# Substitutions in a minibinder for Falsibacillus GTP cyclohydrolase

The binder covered a surface of Falsibacillus GTP cyclohydrolase, possibly one domain of the enzyme, formed by a helical face and neighboring strands and loops. The structures here were modeled, so every effect on binding is a prediction rather than a measurement.

Target sequence: MLIVDLDFKHPNQEMEQIHEQHLKFLKKYYENKTFMTSGPKLSANGGIIVAGNISRARLEEILKEDPYYQNGFMEFRIIEFSSTLVSSDIGVFFQEEIV

Starting 68-residue binder: MSLAEQIKAVAERVENSETPEEAQRLFVEAIELIQRYREEGGDMDDLMHLTGVVMMANIRFERRMAAQ

Here is the predicted structure of the unmutated complex.
């Protein structure tokens, strides 16, 4: 699984003007199930994306499609990990087979 | 007031906060209302828009504080 830590850089009024393009980017990768969940950090300085079923290298390519990244309004880092331990309750929510 | 209108009202209060502590509390309040909107069946387009409104309000607050 992959965790994306997003930080805003020098945000300004131009971000508002490209926000719709950013939303189209997000919708694309939710629709194809690359992004599992995302949201703002409660510190308000950026966001988190959880991605699965994808390589780190491919995810990096995808994140560079984001208009916010392309216009220099955010940076990202990727944390790759193996979910070797999973709660049985979470498995039910994702409709995974629990072995 | 609708839940979407409540979220926008709290976002305006974030932008107009006088302290970072006030802005943080109001930011968290707005995010919790957005999560409630999702739980009540709010559609993805609305959730994305409302989250953007709250994030932009906080960015405007932070820029105003930095200018002091």
């Amino acid at each position: 699984m992959l965790i994306v830590d997003l930080d805003f850089k020098h945000p300004n009024q131009e971000m508002e003007q490209i926000h719709e393009q950013h939303l189209k980017f997000l919708k694309k990768y939710y629709e194809n199930k690359t992004f599992m969940t995302s949201g703002p950090k409660l510190s308000a300085n950026g966001g988190i994306i959880v991605a699965g079923n994808i390589s780190r290298a491919r995810l990096e390519e995808i994140l560079k499609e984001d208009p916010y990244y392309q216009n220099g309004f955010m940076e990202f880092r990727i944390i790759e990990f193996s979910s070797t331990l999973v709660s049985s309750d979470i498995g039910v929510f994702f409709q995974e087979e629990i072995v | 007031m609708s839940l979407a209108e409540q979220i926008k009202a709290v976002a305006e209060r974030v932008e107009n906060s006088e302290t970072p502590e006030e802005a943080q509390r109001l930011f968290v309040e707005a995010i919790e209302l957005i999560q409630r909107y999702r739980e009540e069946g709010g559609d993805m387009d609305d959730l994305m828009h409302l989250t953007g409104v709250v994030m932009m309000a906080n960015i405007r607050f932070e820029r105003r504080m930095a200018a002091q």

The binder's second helix lay against target P40, L42 and A44, while its third ran from target Y30 to N12. Each mutant was built on the best design so far. Residues below belong to the binder unless assigned to the target.

## 1. G52S/M55W/R60N

In the third helix, G52 grazed target H19, M55 rested on target F8 and P40, and R60 formed a salt bridge with target E16. The mutant's predicted affinity came out behind that of the starting design. S52 hydrogen-bonded to target H19 and W55 extended to target A44, N45 and G46, but N60 lost steady contact. Losing the charge pair may have outweighed the gains.

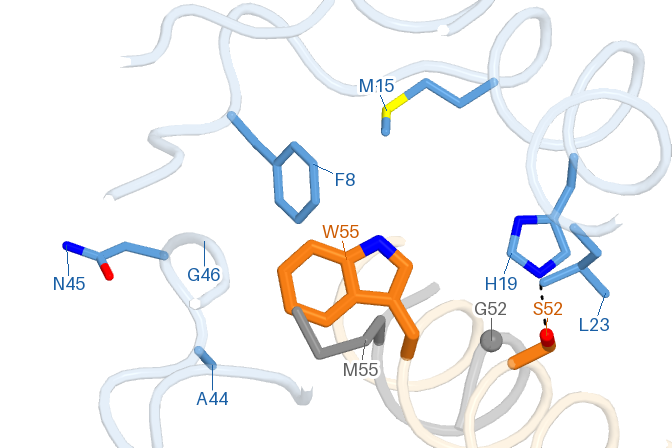
M55W and G52S near target F8, H19 and A44, with old side chains gray, new ones orange and target residues blue. Dashes in these pictures mark polar contacts in a single prediction; some don't hold up in repeat predictions, and the text doesn't count them.

## 2. F27W/I31V/M44L/D45E

F27 touched target L42 and A44, I31 target P40 and L42, and M44 target Y30; D45 paired with target K27. The mutant's modeled hold was looser. All these contacts survived, and W27 added target P40 and hydrogen bonds to the target's K41 and L42 backbone. M55 left target P40, perhaps crowded by the larger ring.

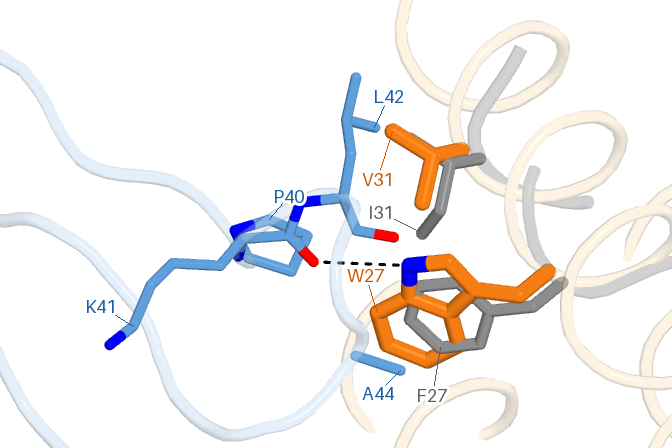
F27W and I31V beside target P40, K41, L42 and A44.

## 3. V28F/I59V

V28 brushed target L42, and I59 lay on target P11 and M15. The computed verdict was detrimental. F28 settled on target L42, but Q24 lost its hydrogen bond to that backbone, and the shorter V59 no longer reached target M15. Either loss could have contributed.

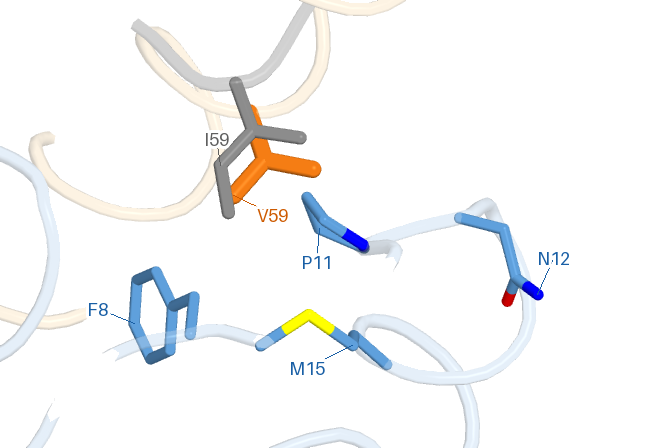
I59V with target F8, P11, N12 and M15.

## 4. A30G/R63V

A30 had no steady target contact, while R63, late in the third helix, leaned on target N12. The pair boosted predicted binding and was carried forward. G30 remained off the interface, V63 kept target N12, and R60 gained target Q13. A compact hydrophobic side chain may suit this loop better than flexible arginine, although neither substitution was tested alone.

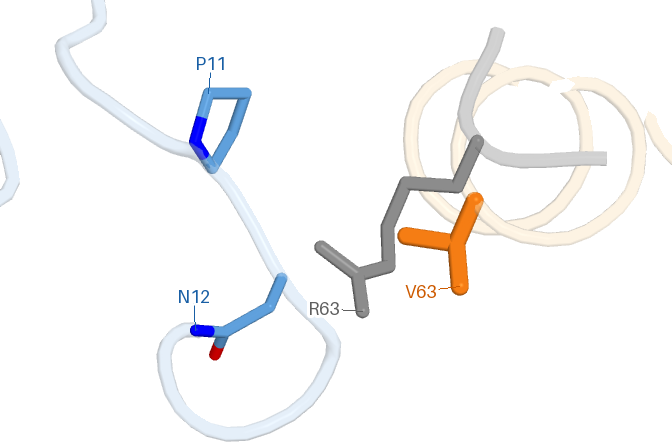
R63V beside target P11 and N12.

## 5. M48W/G52A/M56Y/I59L

M48 covered target L23, L26 and K27, and G52 skimmed target H19. M56 touched target M15, E16 and H19, and I59 target P11, N12 and M15. Modeled engagement waned sharply. W48 kept its partners, A52 met target H19, and Y56 hydrogen-bonded to target H19, Y68 and the M15 backbone. However, L59 lost target N12, R60 lost target Q13, and F27 traded target L42 for P40, suggesting that added bulk disturbed the fit.

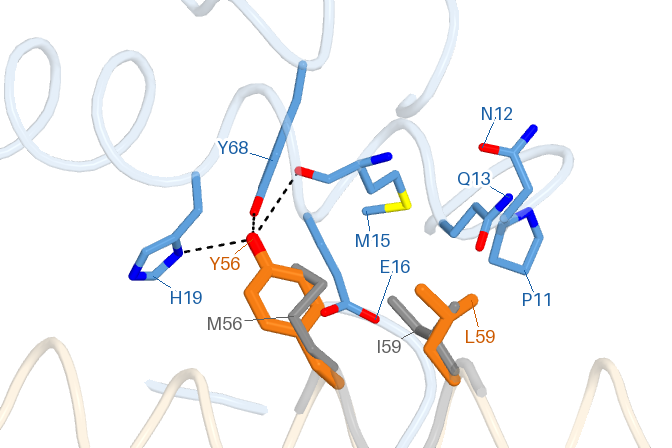
M56Y and I59L with target P11, M15, E16, H19 and Y68.

## 6. V28S/T51I

V28 lay at the edge of target L42, and T51 sat against target P40. Predicted affinity fell behind the best design so far. S28 and I51 made essentially the same contacts, leaving the decline unexplained.

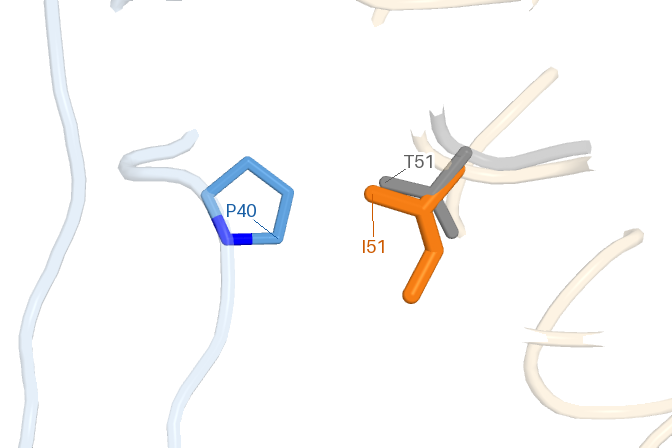
T51I beside target P40.

## 7. F27N/E62I

F27 rested on target L42 and A44, while E62 grazed target P11 and A44. The computed hold was much looser. N27 kept target A44 and hydrogen-bonded to the target's L42 backbone, but Q24 lost its own bond there. I62 only brushed target P11, and M55 exchanged target P40 for Y68. A small amide probably could not replace the ring's hydrophobic cover.

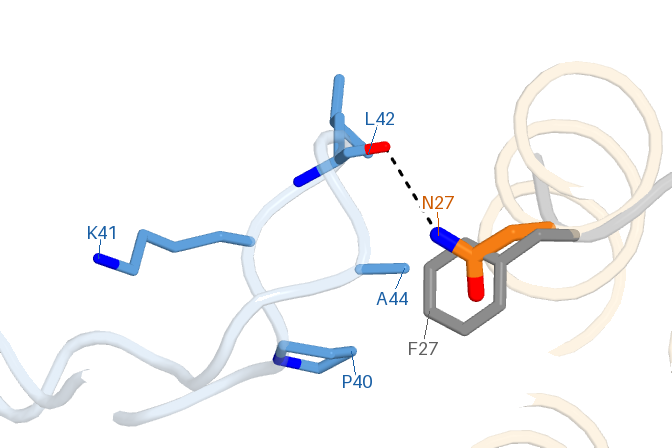
F27N with target P40, K41, L42 and A44.

## 8. A23K/Q35E/M48L/V63I

A23 and Q35, in the second helix, had no steady contacts. M48 touched target L23, L26 and K27, and V63 target N12. The combination was predicted to be beneficial and became the best design so far.

K23 grazed target A44, E35 stayed clear, L48 gave up target L23, and I63 added target P11. M44 gained target K27 and N58 hydrogen-bonded to the target's A44 backbone, while M56 lost target M15 and I59 lost target P11 and N12. Isoleucine's extra reach and the new bond may have helped, but no substitution was isolated.

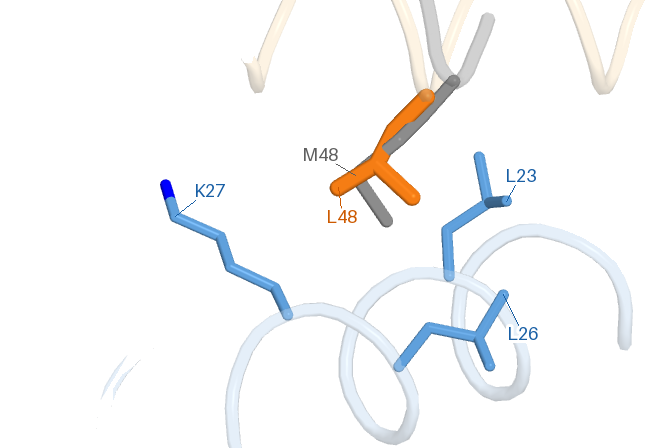
M48L with target L23, L26 and K27.

## 9. F27S/I59F/R60H

F27 lay on target L42 and A44, I59 now touched target F8 and M15, and R60 paired with target E16. The substitutions impaired modeled binding. F59 added target P11, but S27 lost contact, H60 replaced the salt bridge with a hydrogen bond, and N58's backbone bond disappeared. Uncovering the loop and weakening the charge pair were plausible costs.

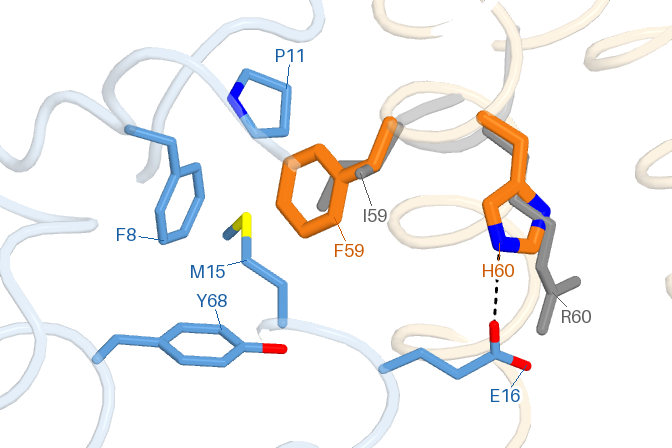
I59F and R60H with target F8, P11, M15 and E16.

## 10. K23M/I31F/R60Y

K23 skimmed target A44, I31 spanned target P40 and L42, and R60 bridged to target E16. Predicted engagement dropped steeply. M23 settled on target A44, while Y60 hydrogen-bonded to target E16 without matching its charge. F31 lost target L42, and F27 gained target P40 as T51 left it, suggesting that the new ring fitted poorly.

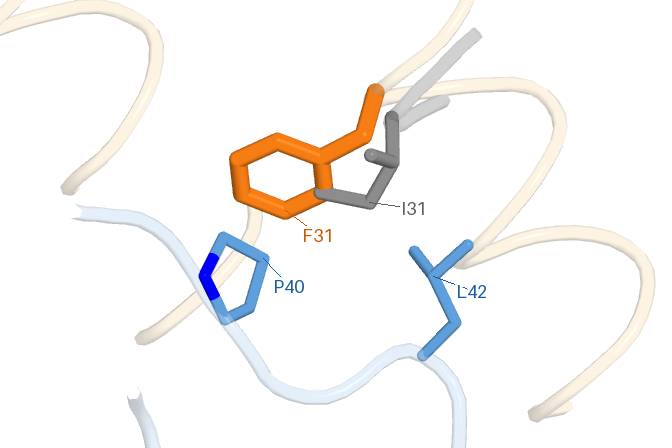
I31F beside target P40 and L42.

## 11. D45A/M55N/I59E

D45 paired with target K27, M55 touched target F8 and P40, and I59 target F8 and M15. Computed affinity came out far behind. A45 lost the salt bridge, N55 only grazed target P40, and F27 slipped from target L42 and A44 to P40. E59 lay against target P11 and M15, where burying a charge was probably unfavorable.

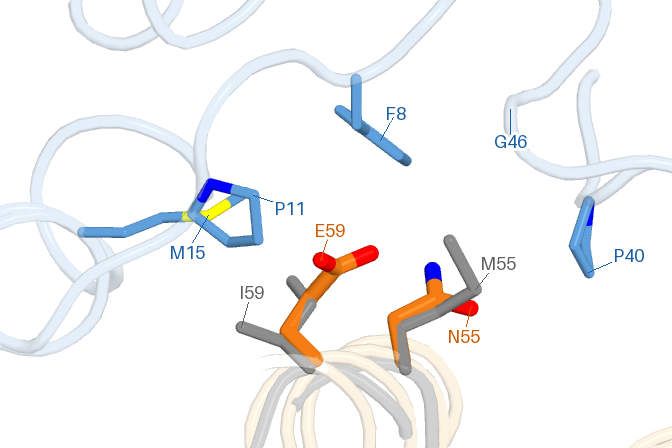
I59E and M55N with target F8, P11, M15 and P40.

## 12. V28G/M44R/D45M/I59A

V28 brushed target L42, M44 lay on target K27 and Y30, D45 paired with target K27, and I59 touched target F8 and M15. The predicted hold loosened greatly. G28 and R44 made no steady contact, M45 touched target K27 without a salt bridge, and A59 scarcely reached target M15. Small gains at L48 and M56 apparently did not offset the losses.

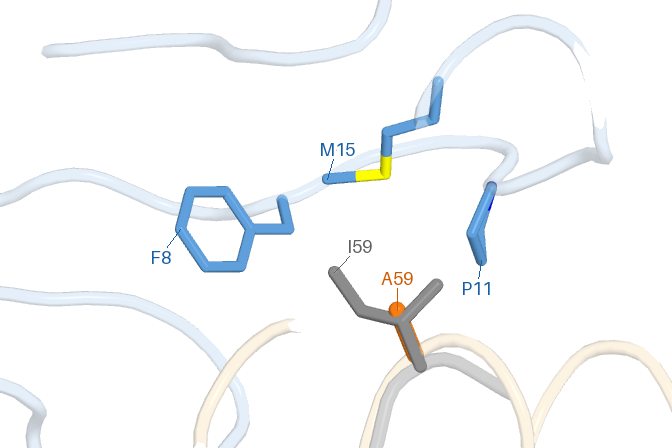
I59A with target F8, P11 and M15.

## 13. K23E/F27L/L48M/M55G

K23 grazed target A44, F27 covered target L42 and A44, L48 target L26 and K27, and M55 target F8 and P40. The modeled effect was strongly detrimental. M48 regained target L23, but E23, L27 and G55 all lacked steady contact, and N58's backbone bond vanished. Shrinking two central hydrophobic side chains likely left gaps.

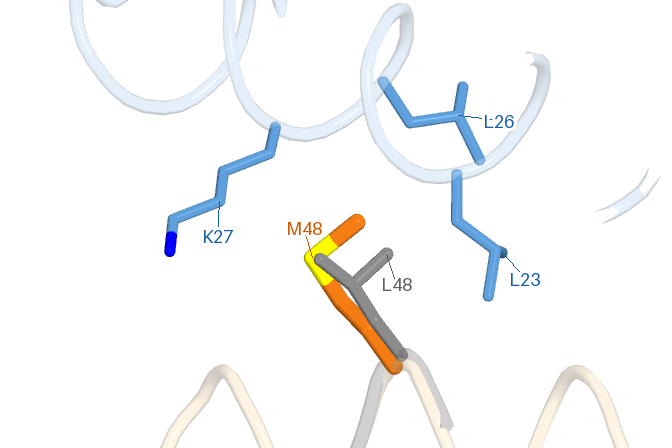
L48M with target L23, L26 and K27.

## 14. I34V/M44L/M55F

I34 had no steady contact, M44 touched target K27 and Y30, and M55 target F8 and P40. The substitutions enhanced predicted binding and were carried forward.

V34 stayed off the interface and L44 kept only target Y30. F55 left target P40 and nestled among target F8, M15, H19 and Y68. F27 gained target P40, L48 target L23, and I59 target P11. The phenyl ring's fit in this largely aromatic pocket was the likeliest benefit, though it was not tested alone.

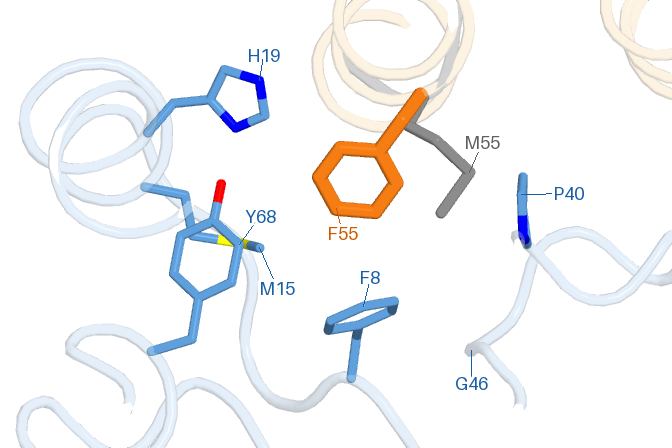
M55F with target F8, M15, H19, P40 and Y68.

## 15. I31W/F55L

I31 spanned target P40 and L42, and F55 occupied the pocket beside target F8. Computed engagement weakened markedly. L55 retained only target F8. W31 kept its partners, but F27 lost target L42 and T51 lost target P40. Leucine probably underfilled the pocket, while tryptophan may have crowded its neighbors.

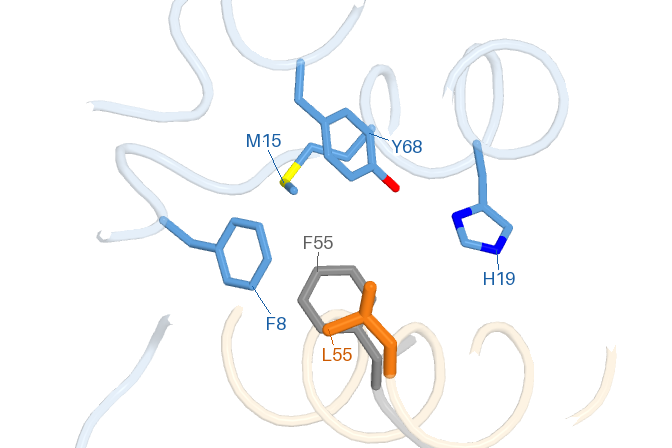
F55L with target F8, M15, H19 and Y68.

## 16. K23A/F27V/F55Y

K23 brushed target A44, F27 covered target P40, L42 and A44, and F55 sat in its pocket. Predicted affinity fell far behind the best design so far. A23 and V27 lost contact, and N58's backbone bond disappeared. Y55 touched target F8 and P40 and hydrogen-bonded to the target's G46 backbone, abandoning target M15, H19 and Y68. Its hydroxyl may have redirected the ring, compounding the loss at position 27.

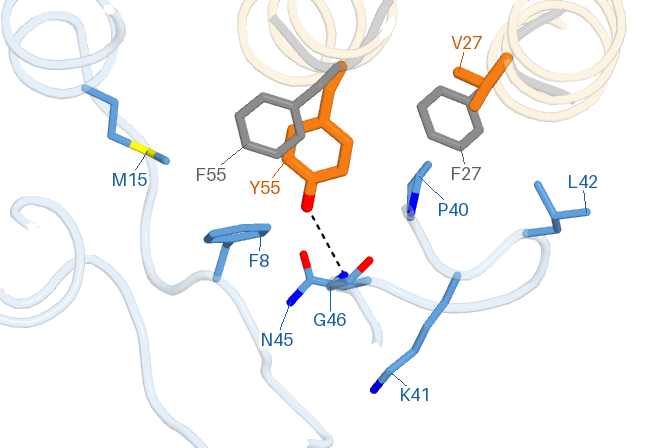
F55Y and F27V with target F8, M15, P40, L42 and G46.

## 17. F27A/L48R/R60F/E62L

F27 covered target P40, L42 and A44, and L48 target L23, L26 and K27. R60 paired with target E16, and E62 grazed target P11. The modeled hold was far looser. The mutant could not be placed reliably, so its contacts were unknown. Removing a ring and a salt bridge while putting positive charge near target K27 may have been responsible.

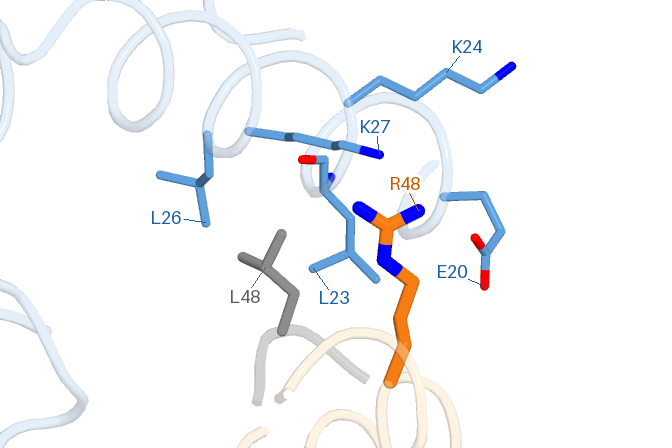
L48R, laid onto the earlier design's pose, with target L23, K24, L26 and K27.

## The resulting design

Mutant 14 was the best overall, with a confidently modeled interface and predicted binding far better than at the start. It carried A23K/A30G/I34V/Q35E/M44L/M48L/M55F/R63I.

Final sequence: MSLAEQIKAVAERVENSETPEEKQRLFVEGIELVERYREEGGDLDDLLHLTGVVFMANIRFEIRMAAQ

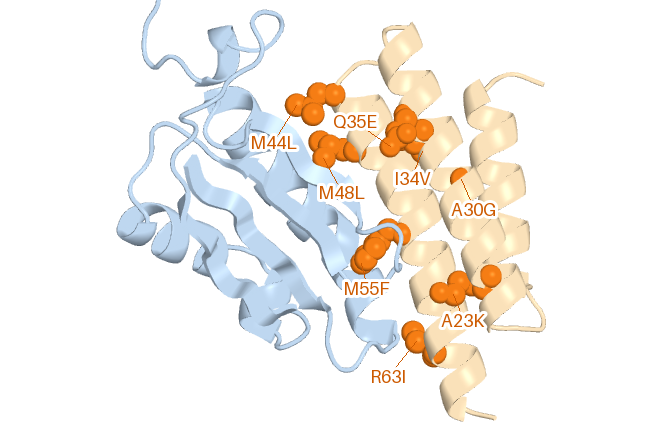
The final complex, with the target pale blue, the binder pale orange and side chains differing from the start as orange spheres.

## What the predictions favor

Because substitutions always came in groups, preferences at single positions remain inferences. The predictions favored two phenylalanines: F55 among target F8, M15, H19 and Y68, and F27 over target P40, L42 and A44. Around them, medium-sized side chains suited the surface: I31 and T51 at target P40, L44 at target Y30, L48 at target L23 and L26, M56 at target H19, and I59 and I63 at target P11.

The favored polar contacts were salt bridges from D45 to target K27 and from R60 to target E16, with hydrogen bonds from Q24 and N58 to the target's L42 and A44 backbone. The models argued against small or polar residues at positions 27, 55 and 59, aromatics at 31, tryptophan in place of either phenylalanine, and removal of either charge pair. Extra hydrogen bonds did not rescue predicted binding when hydrophobic fit or a salt bridge was lost.